# A minibinder against a ParB/Sulfiredoxin domain-containing protein

The starting design is a 63-residue minibinder with three helices. It rests against its target, a ParB/Sulfiredoxin domain-containing protein, mainly through its second helix and the loop before it.

Target: MLCALPVHFVRSDAILPNECHYPEHAASLAETLRREQLWRIPIVLECNSLAVMDGHHRLQAALQLKLAYVPCLLLGYGDVEVIATREGYLVTPQEIVRRARAQDLYPPKTTRHRFPSALPTCNVSVCLL

Starting design: MTQEEIRRAFEELMAQLGLNPDNMSLSDMIRIARAMVEEYGEEFPEARDILEELLRLQAREAQ

This is the structural model for those sequences.
Amino acid sequence: MLCALPVHFVRSDAILPNECHYPEHAASLAETLRREQLWRIPIVLECNSLAVMDGHHRLQAALQLKLAYVPCLLLGYGDVEVIATREGYLVTPQEIVRRARAQDLYPPKTTRHRFPSALPTCNVSVCLL
Amino acid sequence: MTQEEIRRAFEELMAQLGLNPDNMSLSDMIRIARAMVEEYGEEFPEARDILEELLRLQAREAQ
């Protein structure tokens, strides 16, 4: 169960996006975080590269708020499935990591990850970030 | 306390909240420990002791 995994505080500037985001969604999340002061859902990262599996918009919100750390789960692709949701793009764990490291981003809504269980809530106070 | 012992104590404090700090600098540990004292000081009174040890370590390193 993902809820049994530790939540890691990861440097926001070490996390590697691999998919473009919608700026208006990121701004809305940043405003909610600023108002509520609570980070509810950890970002999910590939454990070696720190490539984002889930949470591209939350990452951008953290950067907009200038948070030093982001609460994250660290996973390998062994138990995570990923598919292309946009025609014409190669979506594999290897290609995602390559793009993250090269900063060669997919367009928005290109990848979809399926996790072995629902993502847990962590409810971390933003003052700790 | 040694630097290693202080870091371990901070990590154990964060672990009580289900959190795992990773490669935090001393200045970040101090900032977070202060925040923990303010937010969780009644529930985790050891956070104040840990903050004091972190500040002592910072003072030693500034010499």

All structures and binding effects here come from computation, not laboratory measurement.

The binder's loop pairs backbone to backbone with target Val7 and Phe9, while helix 2 meets target Arg11, Tyr69, Cys127 and Leu128. Residues belong to the binder unless marked as the target's. Each mutant is built on and compared with the reference, the best design so far.

## Helix 2 and the loop before it

Arg31, in helix 2, grazes target Ala68, Tyr69, Cys127, Leu128 and Leu129. With methionine in place of Arg31, is binding tighter, looser or the same?

Prediction: Looser, with no reliable placement on the target. Arginine's charge or hydrogen bonding may matter more than its light contacts suggest.

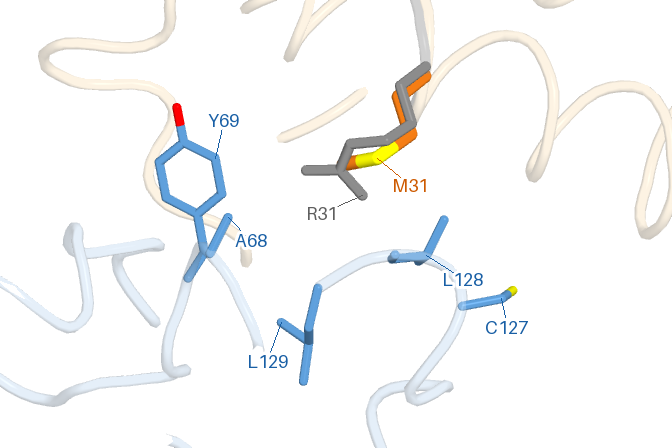
Methionine (orange) in place of Arg31 (gray), overlaid on the reference pose, with target Ala68, Tyr69 and Cys127 to Leu129 (blue). Dashes in these pictures mark polar contacts in a single prediction; the text goes by what most predictions agree on, which may be fewer bonds.

Loop residue Asn20 makes the backbone pairing, and also hydrogen-bonds to and lies against target His8. Would a mutant with valine in place of Asn20 bind better or worse?

Prediction: Far better, and it becomes the reference. Val20 keeps the pairing and fits against target Pro6 and His8, while Asp22 gains a backbone hydrogen bond to target Phe9. Valine favors an extended backbone, which probably steadies the pairing.

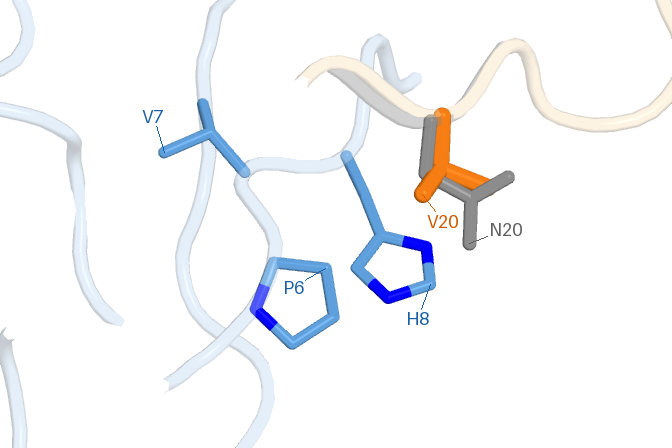
Valine in place of Asn20, with target Pro6, Val7 and His8.

In helix 2, Asp28 hydrogen-bonds to target Tyr69, and Ala35 touches target Cys127. How does binding change with methionine in place of Asp28 and threonine in place of Ala35?

Prediction: It is much weaker, and no dependable pose emerges. A lost hydrogen bond or crowding at position 35 could be responsible.

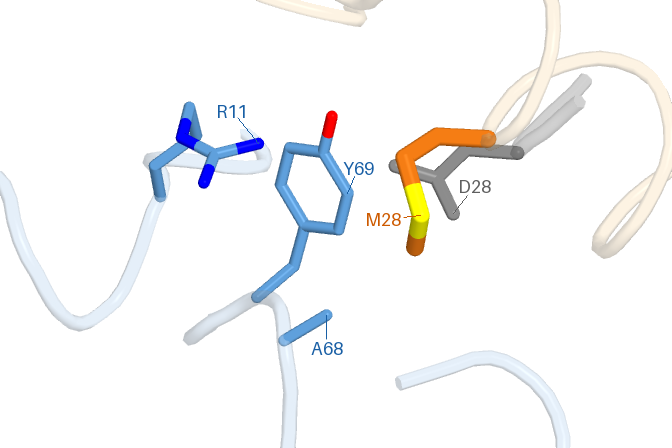
Methionine in place of Asp28, with target Arg11, Ala68 and Tyr69.

In the loop, Gly18 shares a backbone hydrogen bond with target Val7, and Met24 rests on target Phe9 and Tyr69. Would isoleucine in place of Gly18 and tyrosine in place of Met24 improve the binder?

Prediction: Probably not; it looks far worse, and its placement is uncertain. The loop may need glycine's flexibility, or lack room for tyrosine.

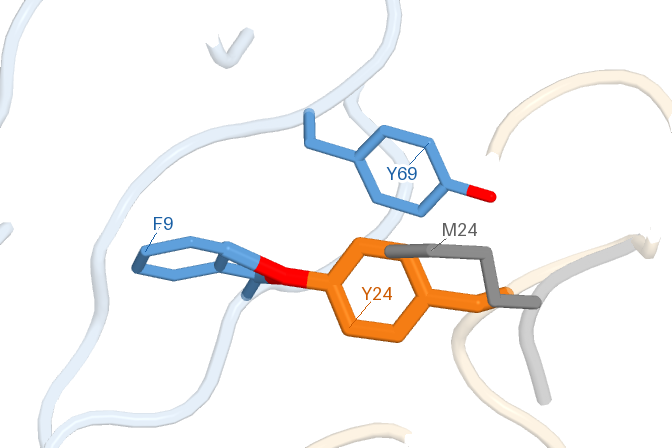
Tyrosine in place of Met24, with target Phe9 and Tyr69.

Asp28 bonds to target Tyr69, while Glu39, further along helix 2, touches target Cys127. What is the verdict on tyrosine in place of Asp28 and leucine in place of Glu39?

Prediction: Much looser. Tyr28 meets target Ala68 and Tyr69 without the hydrogen bond, and Leu39 only brushes target Ser125 and Cys127. Met36 gains contact with target Leu128, apparently too little to compensate.

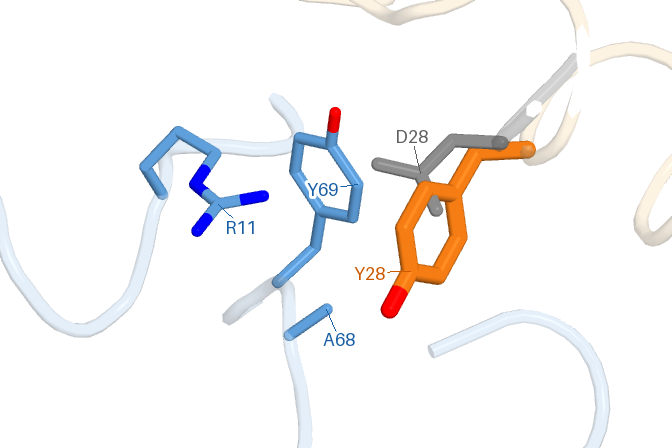
Tyrosine in place of Asp28, with target Arg11, Ala68 and Tyr69.

Loop residue Ser25 skims target Tyr69, and Arg31 now hydrogen-bonds to the backbone of target Leu129. Is binding better or worse with threonine in place of Ser25 and leucine in place of Arg31?

Prediction: Far worse, with no settled pose. Like methionine, leucine lacks a side-chain hydrogen-bond donor, a plausible cause, though Thr25 may contribute.

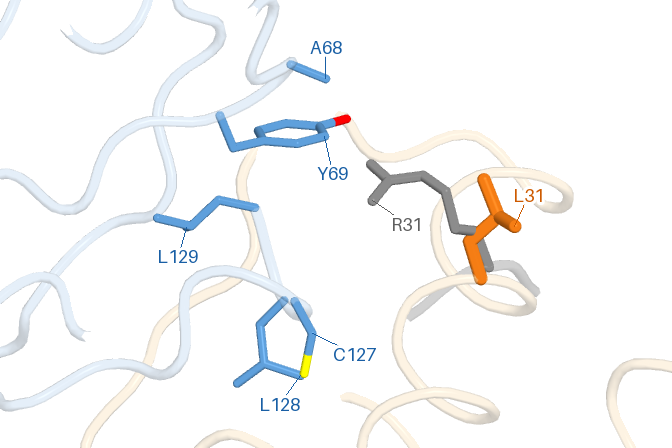
Leucine in place of Arg31, with target Ala68, Tyr69 and Cys127 to Leu129.

## Around target Phe9 and Leu128

Met14, in helix 1, leans on target Phe9. Loop residue Asp22 hydrogen-bonds to target His8 and the backbone of target Phe9. How does a mutant with tryptophan in place of Met14 and tyrosine in place of Asp22 compare?

Prediction: It binds far more weakly and cannot be placed reliably. Either large ring might disturb the backbone pairing.

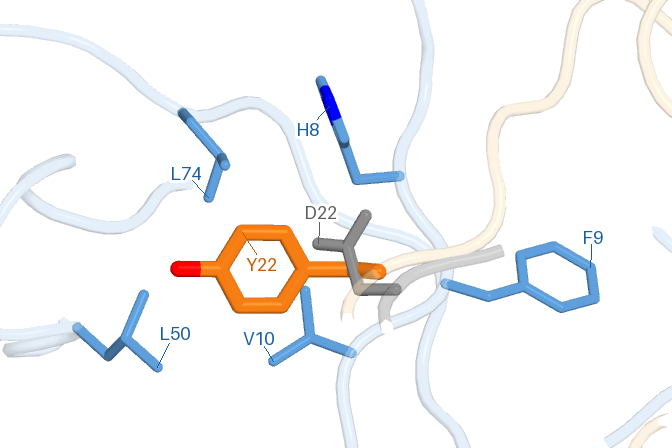
Tyrosine in place of Asp22, with target His8, Phe9 and Val10.

Leu19, in the loop, contacts target Val7 and Phe9; Asp49, in helix 3, has no lasting target contact. Would isoleucine in place of Leu19 and serine in place of Asp49 help?

Prediction: Probably, yes; the mutant fares better, and both edits carry forward. Ile19 keeps only the contact with target Phe9, so contacts do not explain the gain. Its branching near the backbone may favor an extended loop, but neither edit is tested alone.

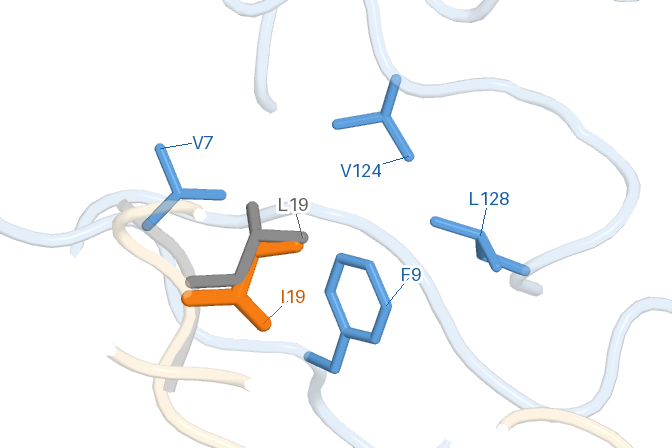
Isoleucine in place of Leu19, with target Val7, Phe9, Val124 and Leu128.

Asp22 bonds to target His8 and Phe9, and Ile32, in helix 2, sits against target Leu128. Do tyrosine in place of Asp22 and serine in place of Ile32 tighten or loosen binding?

Prediction: They loosen it greatly, leaving no trustworthy pose. Serine probably gives up hydrophobic packing, although Tyr22 is again a suspect.

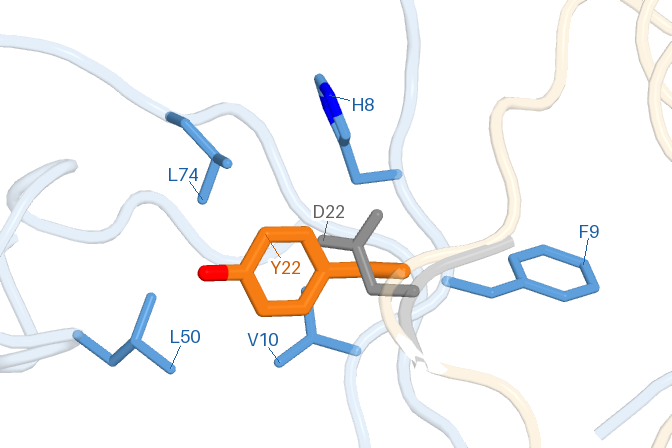
Tyrosine in place of Asp22, with target His8, Phe9 and Val10.

Asp28 and Ile32 meet target Tyr69 and Leu128, respectively. Would binding be better or worse with proline in place of Asp28 and lysine in place of Ile32?

Prediction: Far worse, with the binder's position unresolved. Proline may distort the helix as well as removing a hydrogen bond, and lysine brings charge to a greasy patch.

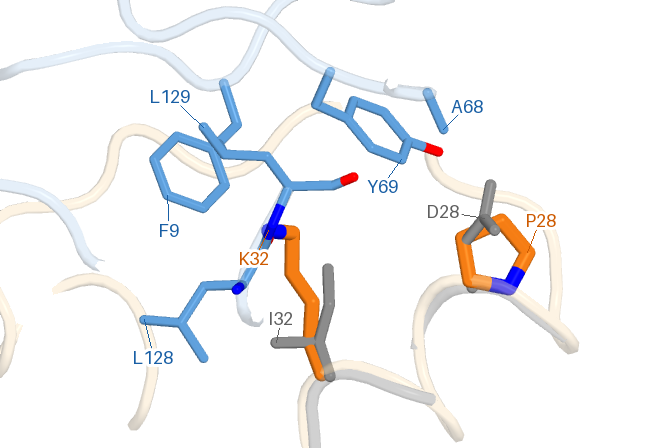
Proline in place of Asp28 and lysine in place of Ile32, overlaid on the reference pose, with target Phe9, Tyr69 and Leu128.

Pro21, in the loop, only just reaches target Phe9; Ile30, in helix 2, makes no persistent target contact. How does binding respond to threonine in place of Pro21 and valine in place of Ile30?

Prediction: It tightens, and this mutant becomes the reference. Thr21 settles against target Phe9 and Met36 against target Leu128, while Asp22 loses its contacts with target His8 and Phe9. Removing proline may let the loop sit more comfortably, though Val30 could contribute.

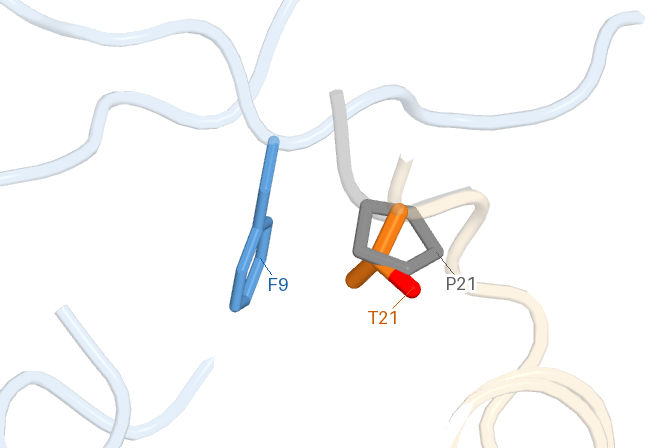
Threonine in place of Pro21, with target Phe9.

## The helices and the patch around target Tyr69

Gln16, in helix 1, has no regular partner on the target. Would serine in place of Gln16 make the binder better?

Prediction: Probably not; it looks unchanged, so the reference stays. Ser16 finds no partner either, and Met24 regains contact with target Phe9 to no evident benefit.

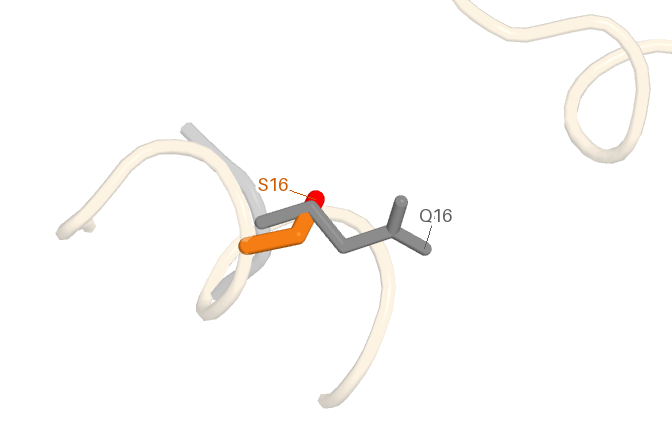
Serine in place of Gln16, with no target residue nearby.

Gly18 now just grazes target Val7, and Ile32 nestles against target Tyr69 and Leu128. What is the verdict on tyrosine in place of Gly18 and tryptophan in place of Ile32?

Prediction: Much looser, without a convincing pose. Tryptophan may overfill a site suited to a medium-sized hydrophobic residue, or losing glycine may strain the loop.

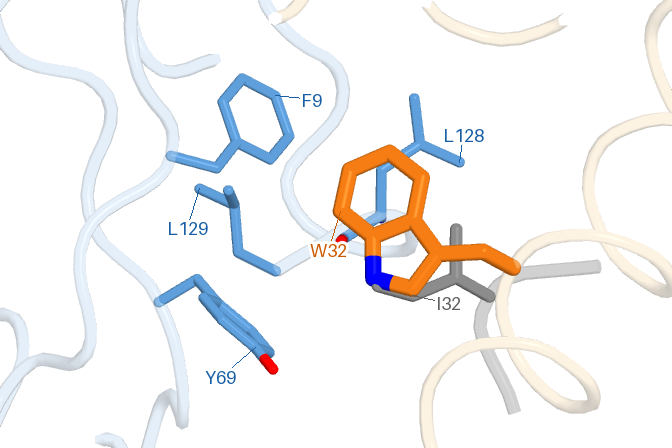
Tryptophan in place of Ile32, with target Phe9, Tyr69, Leu128 and Leu129.

Glu52, in helix 3, lies away from the target. Would a mutant with alanine in place of Glu52 bind better or worse?

Prediction: Neither; about the same, and the edit is not kept. Ala52 is also off the interface, which likely explains this.

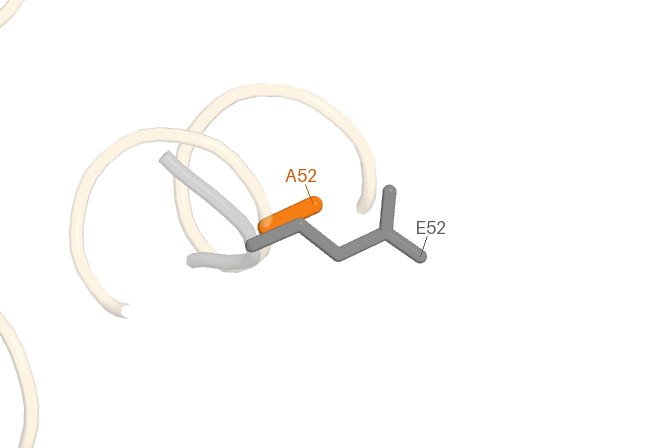
Alanine in place of Glu52, with no target residue nearby.

Ile19 touches target Phe9, and Asp28 now forms a salt bridge with target Arg11 besides bonding to target Tyr69. How does binding change with phenylalanine in place of both Ile19 and Asp28?

Prediction: It is far weaker. Phe19 reaches target Val7, Phe9 and Val124, and Phe28 meets target Ala68, Tyr69 and Leu129. However, aspartate's polar bonds vanish, and Met14, Ala35 and Met36 lose their packing, suggesting that the rings displace their neighbors.

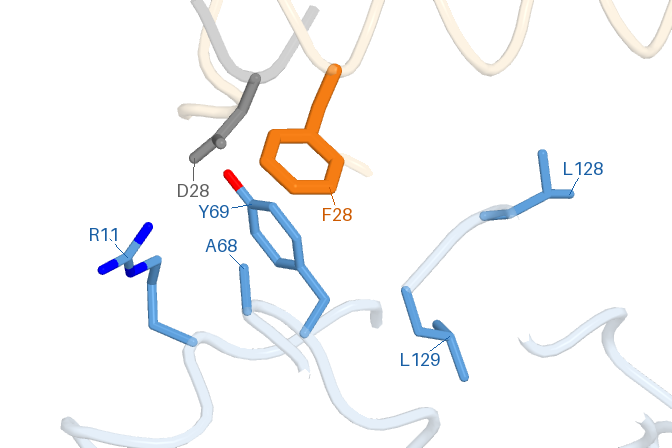
Phenylalanine in place of Asp28, with target Arg11, Ala68, Tyr69 and Leu129.

Asp28 engages target Arg11 and Tyr69, and Met36, in helix 2, covers target Leu128. Would asparagine in place of Asp28 and arginine in place of Met36 be an improvement?

Prediction: Probably not; it looks far worse, with no clear placement. Asparagine keeps aspartate's shape but not its charge, so the salt bridge may matter; equally, arginine may suit target Leu128 poorly.

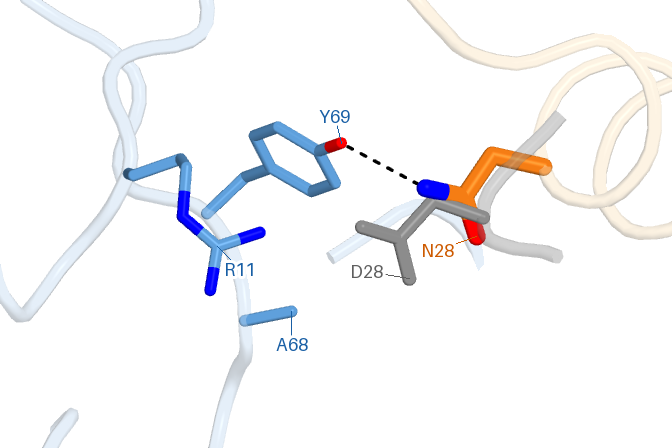
Asparagine in place of Asp28, with target Arg11, Ala68 and Tyr69.

## The paired loop and the scaffold

Val20 makes the backbone pairing and touches target Pro6 and His8; Leu51, in helix 3, has no stable target contact. Is binding tighter or looser with asparagine in place of Val20 and alanine in place of Leu51?

Prediction: Looser. Asn20 keeps the pairing but loses target Pro6, while Met24 regains target Phe9. This fits valine's earlier advantage, though Ala51 might also weaken the fold.

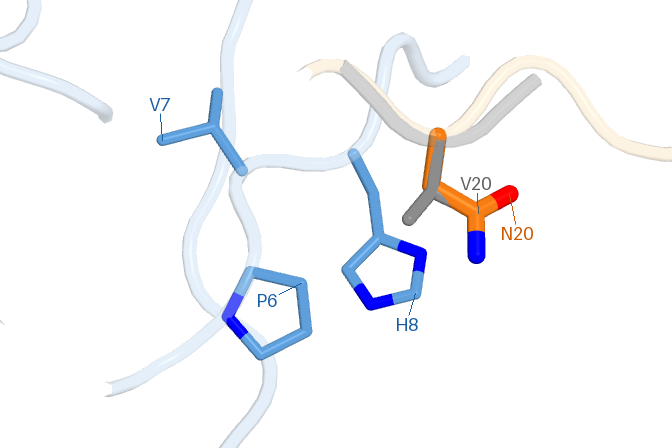
Asparagine in place of Val20, with target Pro6, Val7 and His8.

Leu17, in helix 1, brushes target Leu128, and Met24 rests on target Tyr69. Is binding better or worse with aspartate in place of Leu17 and isoleucine in place of Met24?

Prediction: Far worse. Ile24 still meets target Tyr69, and Asp17 holds no target contact. These small changes hardly explain the drop; a charge in hydrophobic surroundings is one possibility.

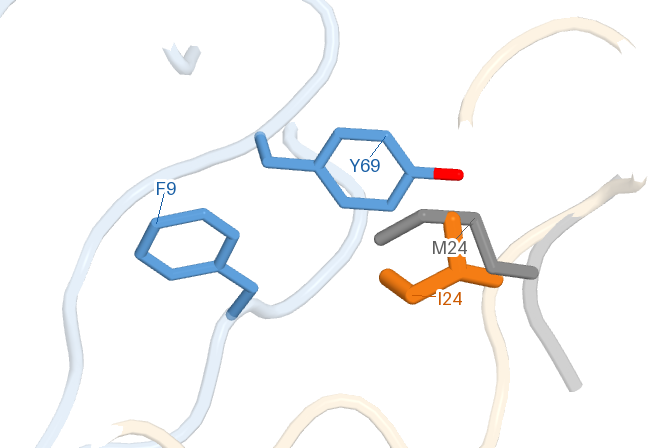
Isoleucine in place of Met24, with target Phe9 and Tyr69.

Neither Phe44, in the loop after helix 2, nor Leu57, in helix 3, consistently touches the target. How does a mutant with tyrosine in place of Phe44 and alanine in place of Leu57 compare?

Prediction: It binds about as the reference does and is not kept. Both positions remain outside the interface, the likely reason.

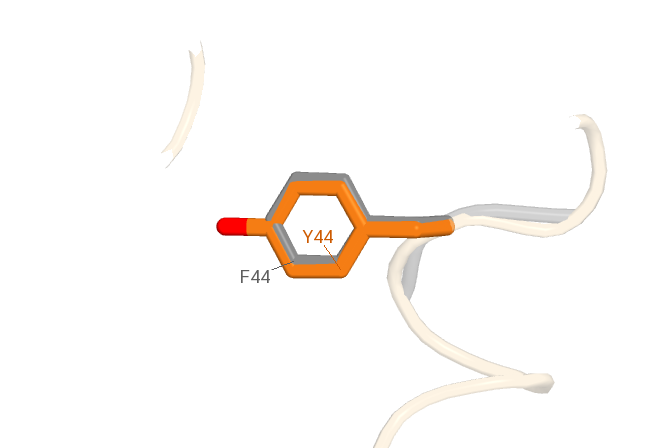
Tyrosine in place of Phe44, with no target residue nearby.

## What the target wants

The best design has isoleucine in place of Leu19, valine in place of Asn20, threonine in place of Pro21, valine in place of Ile30 and serine in place of Asp49. It is predicted to bind far better than the start, with a confidently modelled interface.

Final design: MTQEEIRRAFEELMAQLGIVTDNMSLSDMVRIARAMVEEYGEEFPEARSILEELLRLQAREAQ

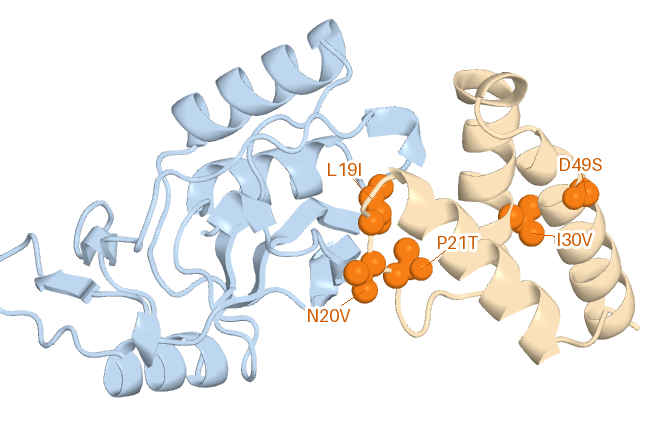
The final complex, with the target pale blue, the binder pale orange and the changed side chains as orange spheres.

The predictions favor a loop that pairs with the backbone of target Val7 and Phe9, with compact, branched side chains at positions 19 to 21. Val20 has the clearest support, as its benefit appears in isolation.

They also favor aspartate at 28, facing target Arg11 and Tyr69, and arginine at 31. Around these, Met14, Met24, Ile32 and Met36 supply medium-sized hydrophobic packing across target Phe9, Tyr69 and Leu128, while Ala35 and Glu39 meet target Cys127.

The predictions discourage replacing Asp28 or Gly18, adding large rings at the interface, and putting polar or charged groups at 17, 32 or 36, although each warning rests on paired edits. Edits confined to positions outside the interface make little predicted difference.